# Sequence changes in a minibinder against barnacle mannose-binding protein

The target is mannose-binding protein from Amphibalanus amphitrite.

Target sequence: MLIPDWLALTDGECFLPLVPPFSSMDADEAVQTCHFFGADVTLPEVLSAPSQERVHLLTGGNSAWLGLRRANSSSPWLWQGGRPANYTHWRDGQPYDTNGRDCVAMDRDGYWSNVDCNSYNYFVICYYKLA

Starting binder: MSEKEKENAKRFEEFAKRMGVNVEDLKKPSPPSPEKVVEGPDGNPYYVYWFVEKEDGKLYINFHTRRVEKPGEIVSFKLKFKPV

Computed backbone of the complex, before any changes:
């Protein structure tokens, strides 16, 4: 039997990096693509420094979408399930609060940048938690 | 096979059924499949085709999806496999 190469890096977390060609997936397309694997499969949550390190290793030195969003510049940053972002790893001076950068990418060095949700330049890693 | 591997295999089988992939067809490189329309997780119809390729001794399935209602926006990705 053949299965996708899901990586279970901690108890209860599973990751599936999608392999190039790098898609022209904006953040919404990335979420919808991940949902093809299950309604609970989406972009990564990063809730702790250990999870940050694990996700960064999976990016392989590429920028990647995270599952953190806000409704607008006055709204809190929320993970896909509605959990507030208590742990963060923002690049100095970010998030920017005055423009339409309401999605988040992990940069190549691991720091987070808020970015345009319509950007196309990021790796997609699909993620789910085991019950 | 671990419980995590069993869960991943189950999720892949469900994904493959949704995408019109017969898992037995994944054992060797293939030409592009006929394009078909499937229901996406958002309830919208998608055109989907796939093919299997071999790279560095490993097999990959390449998927191409696009929304029926927004032709010309193609999402492409591939999945790496391991035997279980």
């Amino acid at each position: 039997m053949l299965i996708p190469d899901w990586l279970a890096l901690t108890d209860g977390e599973c990751f599936l990096p999608l392999v190039p060609p790098f898609s022209s997936m904006d953040a919404d397309e990335a979420v919808q693509t991940c949902h093809f694997f299950g309604a609970d499969v989406t972009l990564p949550e990063v809730l702790s420094a250990p999870s940050q390190e694990r996700v960064h290793l999976l990016t392989g030195g590429n920028s990647a979408w995270l599952g953190l969003r806000r409704a607008n510049s006055s709204s809190p940053w929320l993970w896909q399930g509605g959990r507030p972002a208590n742990y963060t790893h923002w690049r100095d001076g970010q998030p920017y609060d005055t423009n339409g950068r309401d999605c988040v990418a992990m940069d190549r060095d691991g720091y987070w940048s808020n970015v345009d949700c319509n950007s196309y330049n990021y790796f997609v890693i699909c993620y789910y938690k085991l019950a | 096979m671990s419980e995590k591997e069993k869960e991943n295999a189950k999720r892949f089988e469900e994904f493959a059924k949704r995408m019109g992939v017969n898992v037995e067809d994944l054992k060797k490189p293939s030409p592009p499949s006929p394009e078909k329309v499937v229901e996406g997780p958002d309830g919208n119809p998608y055109y989907v085709y796939w093919f299997v390729e071999k790279e560095d001794g490993k097999l990959y399935i390449n998927f191409h999806t696009r929304r029926v209602e927004k032709p010309g926006e193609i999402v492409s990705f591939k999945l790496k496999f391991k035997p279980v």

All structures and binding outcomes here are predictions from a modeled, scored interface, not measurements.

## Trial 1: S76E and F77S

On the binder's fourth strand, S76 grazes target P21, S23 and M25, while F77 rests against target L18, M25 and T33. With S76E and F77S, the design is predicted to bind far worse. E76 remains peripheral, and S77 hardly reaches the ring's former partners. Lost hydrophobic packing is the likeliest cause, though neither change is tested alone.

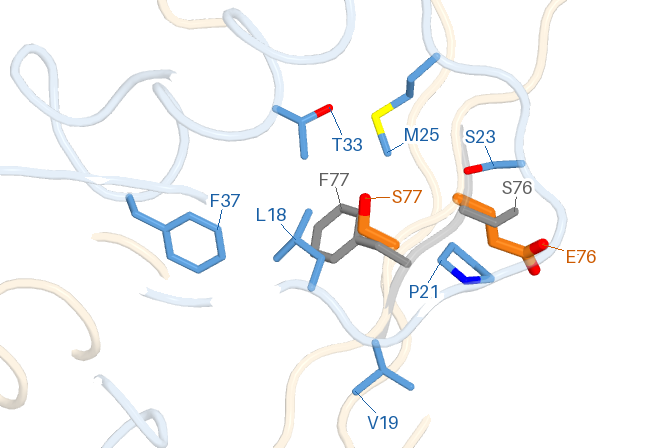
F77S and S76E near target L18, M25 and T33, with old side chains gray, new ones orange and target residues blue. The close-ups each come from a single predicted structure, whose polar contacts are dashed; some don't hold up in repeat predictions, and the text doesn't count them.

## Trial 2: M19D and F81Y

M19, on the binder's first helix, touches target F36; F81, on strand 4, meets target L2, I3 and P4. The pair M19D and F81Y is expected to hurt greatly. No reliable complex emerges. A charge or a hydroxyl may be costly to bury against these nonpolar surfaces.

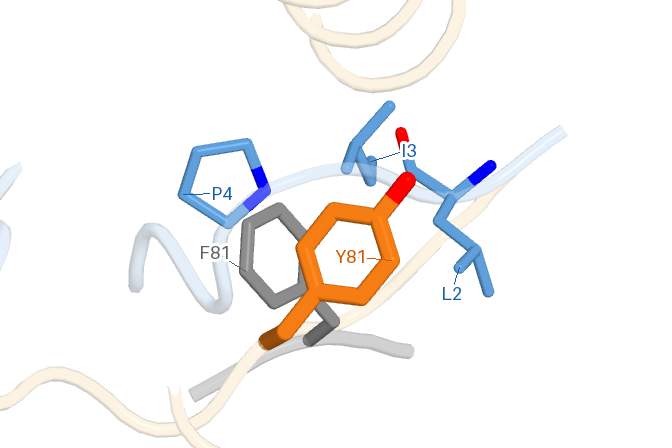
F81Y, laid onto the baseline pose, beside target L2, I3 and P4.

## Trial 3: F15L and E73N

F15L shrinks a helix residue lying against target F36 and F37, and E73N removes a loop's negative charge near target E29. The score is about level, so the starting design remains the baseline. L15 keeps both aromatic partners, while N73 only brushes target E29. Leucine seems an adequate substitute, and relieving the like-charge pairing brings no evident gain alongside it.

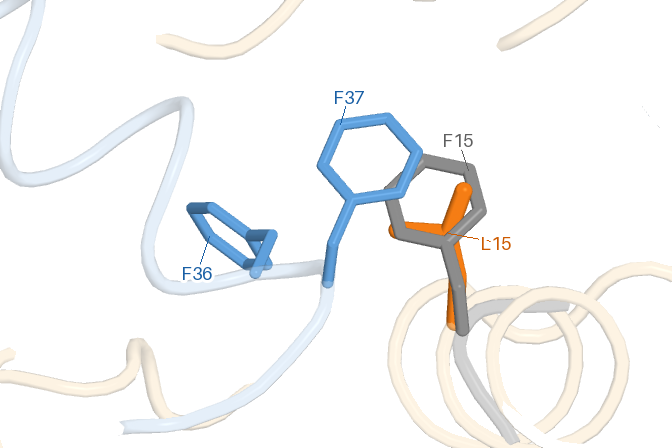
F15L against target F36 and F37.

## Trial 4: F15M and L26N

F15M alters the same contact with target F36 and F37; L26N replaces a loop residue that skims target L2. This variant is far inferior by the score. Its placement is uncertain, so contacts cannot explain why. Flexible methionine may fit poorly, or L26 may support the binder's fold.

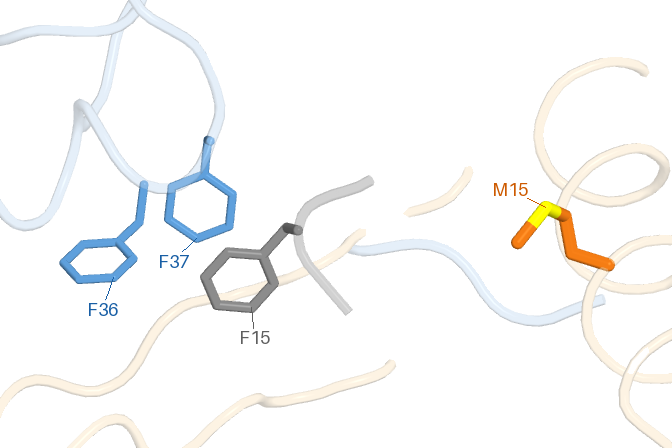
F15M, overlaid on the baseline pose, with target F36 and F37.

## Trial 5: E13Q and F15K

In the helix, E13Q changes a residue just within reach of target M1, and F15K replaces the ring against target F36 and F37. Much worse binding is predicted. The model finds no dependable pose, plausibly because charged lysine suits the aromatic patch poorly.

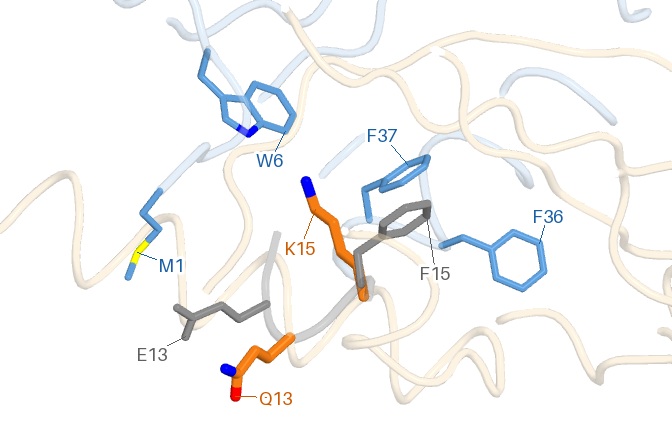
F15K and E13Q with target M1, W6, F36 and F37.

## Trial 6: N8Y and R18W

Helix residue N8 touches target W6 and hydrogen-bonds to target Y128; R18 lies against target F36 and bonds to its backbone. Together, N8Y and R18W are expected to hurt. Y8 contacts target I3, W6 and C14, and W18 still touches F36, but both hydrogen bonds disappear. Added bulk, even with a new bond from binder R11 to the target F37 backbone, apparently fails to compensate.

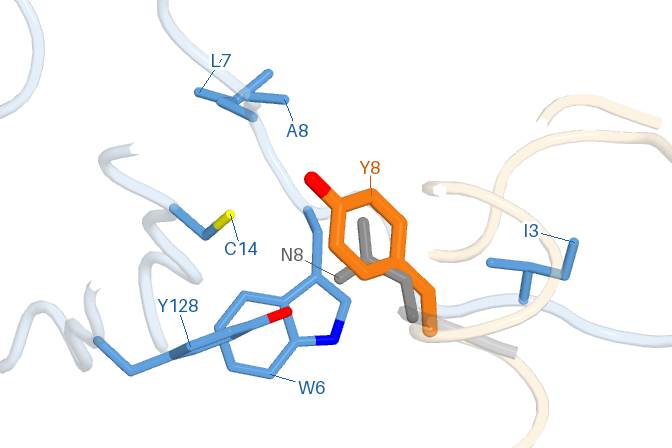
N8Y among target I3, W6, C14 and Y128.

## Trial 7: K4R and P83L

K4R changes a helix residue touching target A8 and L130, and P83L a strand 4 residue touching target L2. Predicted binding is essentially unchanged, and neither is kept. R4 adds target G12, C14 and a hydrogen bond to the E13 backbone. L83 reaches target M1, which binder M1 releases. These extra contacts may be too exposed to contribute much.

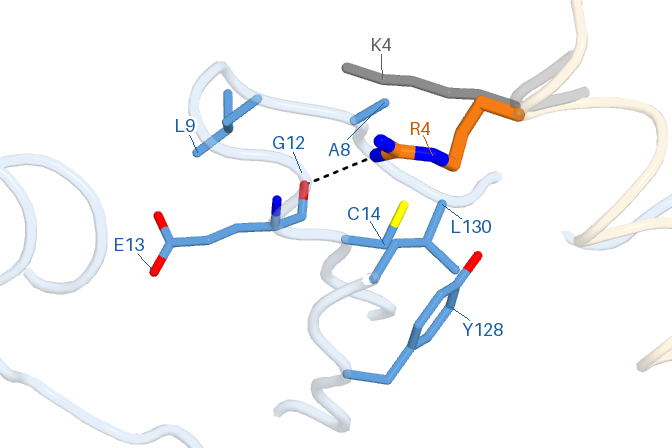
K4R near target A8, G12, E13, C14 and L130.

## Trial 8: M19F and L79Q

M19F enlarges the helix residue beside target F36, while L79Q makes a strand 4 contact with target F37 polar. The design is predicted to bind far worse. It has no trustworthy pose; crowding at position 19 or a buried amide at 79 could be responsible.

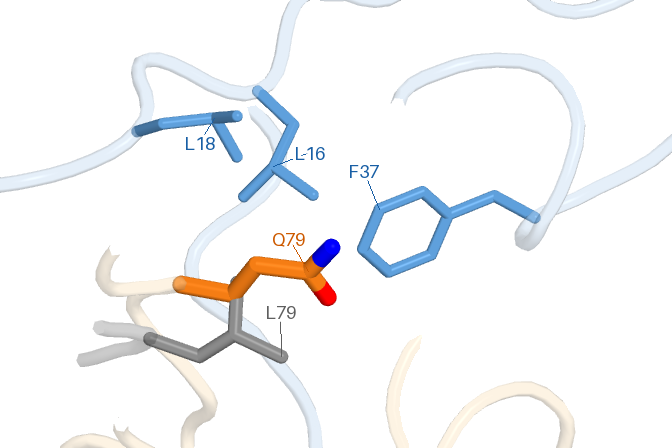
L79Q, placed on the baseline pose, near target L16, L18 and F37.

## Trial 9: K4E and R11A

K4E reverses the charge beside target A8 and L130. R11A trims a helix residue that forms a salt bridge with target D40 and leans on Y128. The result is inferior by the score. The binder shifts: E4 has no stable contact, A11 meets target L9, and binder R18 takes over the salt bridge. R11 may help hold the helix in place.

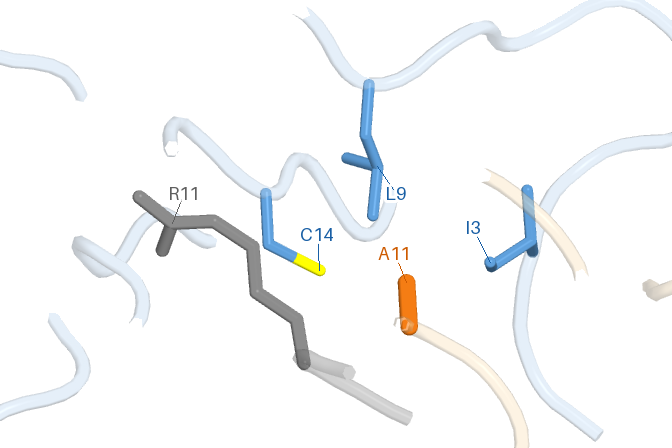
R11A near target I3, L9 and C14, with the old binder laid onto the new pose.

## Trial 10: R11Y and F15I

R11Y replaces the partner of target D40 and Y128, and F15I the partner of target F36 and F37. These changes are expected to hurt severely. No convincing pose remains. Tyrosine cannot form the salt bridge, and beta-branched isoleucine may suit this helix less well than leucine.

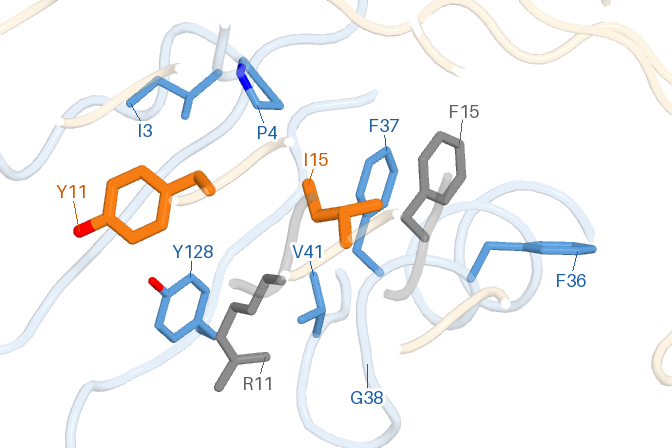
R11Y and F15I, superimposed on the baseline pose, near target F36, F37 and Y128.

## Trial 11: E5Q and R18M

E5Q neutralizes a helix residue grazing target I3; R18M replaces the arginine bonded to the target F36 backbone. By the score, the variant is far inferior. The pose moves, with Q5 against target I3 and M18 touching F36 without the hydrogen bond. As in trial 6, losing that bond may matter.

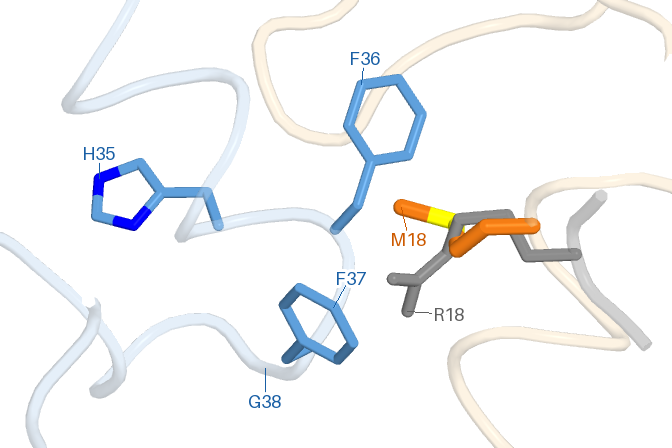
R18M beside target H35, F36, F37 and G38.

## Trial 12: A9P and M19V

A9P and M19V change helix residues touching target M1 and F36, respectively. The design is predicted to bind worse. P9 adds target I3, but V19 loses steady contact. Valine is probably too short, and proline may distort the helix.

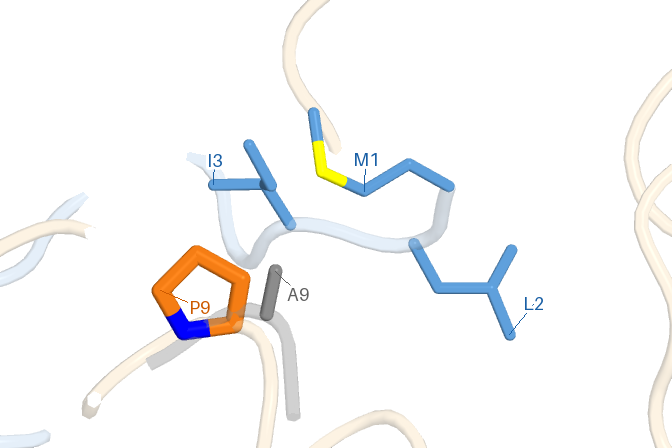
A9P beside target M1, L2 and I3.

## Trial 13: K4E and E69N

K4E again alters the contact with target A8 and L130, now alongside E69N at a loop position with no lasting target contact. The pair is expected to help and becomes the baseline. E4 keeps both partners and adds target C14; N69 stays off the interface. Contacts do not explain the gain well, since R4 also reaches C14 in trial 7. The result does point toward R11A as the liability in trial 9.

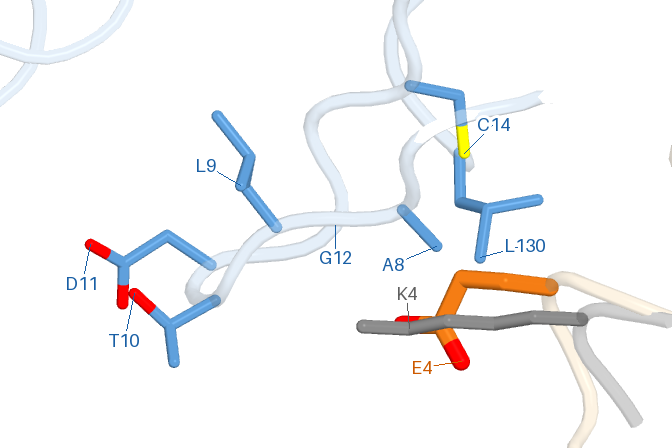
K4E near target A8, C14 and L130.

## Trial 14: K78R and F81L

On strand 4, K78 touches target V19 and pairs with its backbone, while F81 covers target L2, I3 and P4. With K78R and F81L, the design is superior by the score, and both carry forward. R78 retains the pairing, reaches target P21 and hydrogen-bonds to the P20 backbone. L81 keeps target I3 and P4, while binder F12, E13 and L26 gain contacts with target I3, M1 and L2, respectively. Either arginine's extra bond or closer packing around the smaller leucine could contribute.

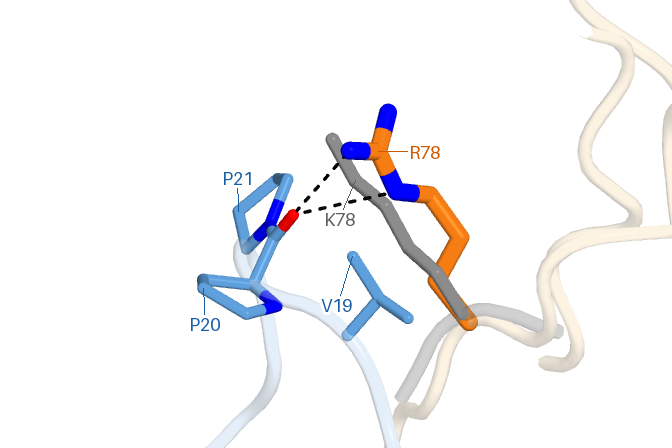
K78R alongside target V19, P20 and P21.

## Trial 15: I61L and T65F

I61L and T65F change strand 3 residues that make no consistent target contact. Binding is predicted to be far worse than the baseline's. F65 reaches target F36, but the pose shifts and binder E4 loses target A8, C14 and L130. The new ring may crowd an already occupied patch.

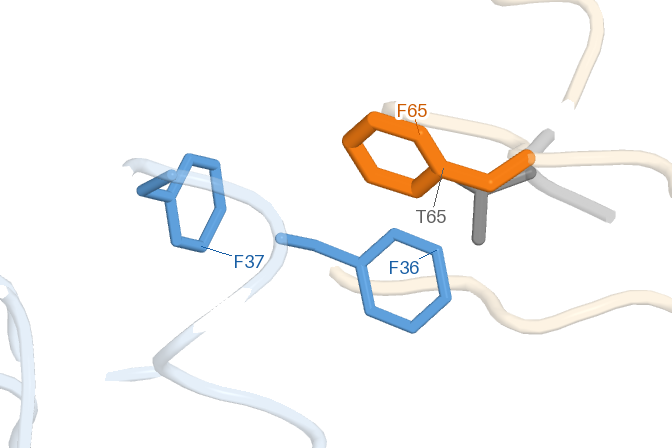
T65F near target F36 and F37, with the old binder laid onto the new pose.

## Trial 16: E3R and S76G

E3R reverses a helix charge beside target L130, and S76G removes the side chain of a strand residue hydrogen-bonded to target S23. The changes are expected to make little difference, and the baseline stays. R3 adds a bond to the target A131 backbone. G76 keeps only part of the bonding to S23, while binder I74 gains a backbone bond there. Gains and losses may cancel.

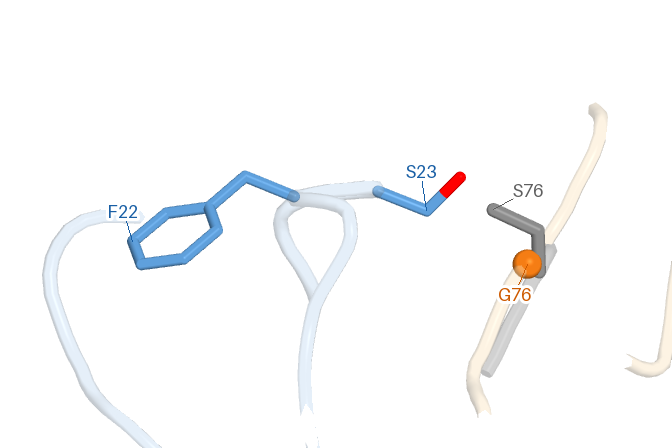
S76G beside target F22 and S23.

## The resulting design

The best design carries K4E, E69N, K78R and F81L and is predicted to bind far better than the start, with a confidently modeled interface.

Final binder: MSEEEKENAKRFEEFAKRMGVNVEDLKKPSPPSPEKVVEGPDGNPYYVYWFVEKEDGKLYINFHTRRVNKPGEIVSFRLKLKPV

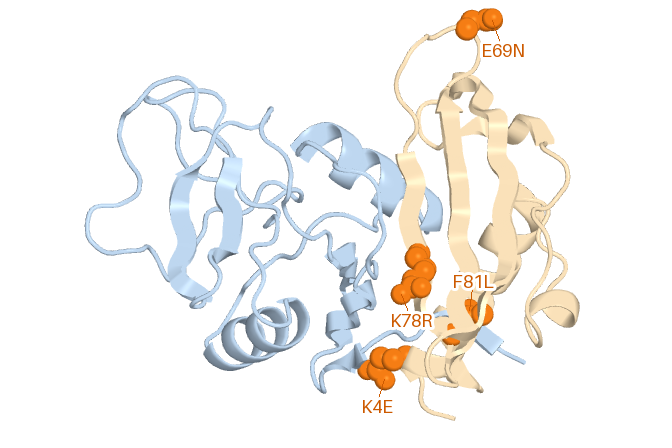
The final complex, with the target pale blue, the binder pale orange and changed side chains as orange spheres.

## What this target wants

The predictions favor a strand that pairs its backbone with target S23, V19, D5, I3 and M1 through binder positions 76, 78, 80, 82 and 84. Binder K80 and K82 add salt bridges to target D5. Hydrophobic F77 and L79 cover the region around target L18 and F37, and arginine at 78 with leucine at 81 is favored as a pair.

On the helix, the predictions favor phenylalanine or leucine at 15 and methionine at 19 against the target's F36 and F37 patch. Polar contacts surround it: binder N8 with target Y128, R11 with target D40, and R18 with the target F36 backbone. Position 4 tolerates either charge, with glutamate favored alongside N69.

Because every change comes in a pair, individual roles remain inferences. The predictions argue against polar replacements at 15, 19, 77 and 79, removing the arginines at 11 and 18, proline within the helix, and extra aromatic bulk around target F36.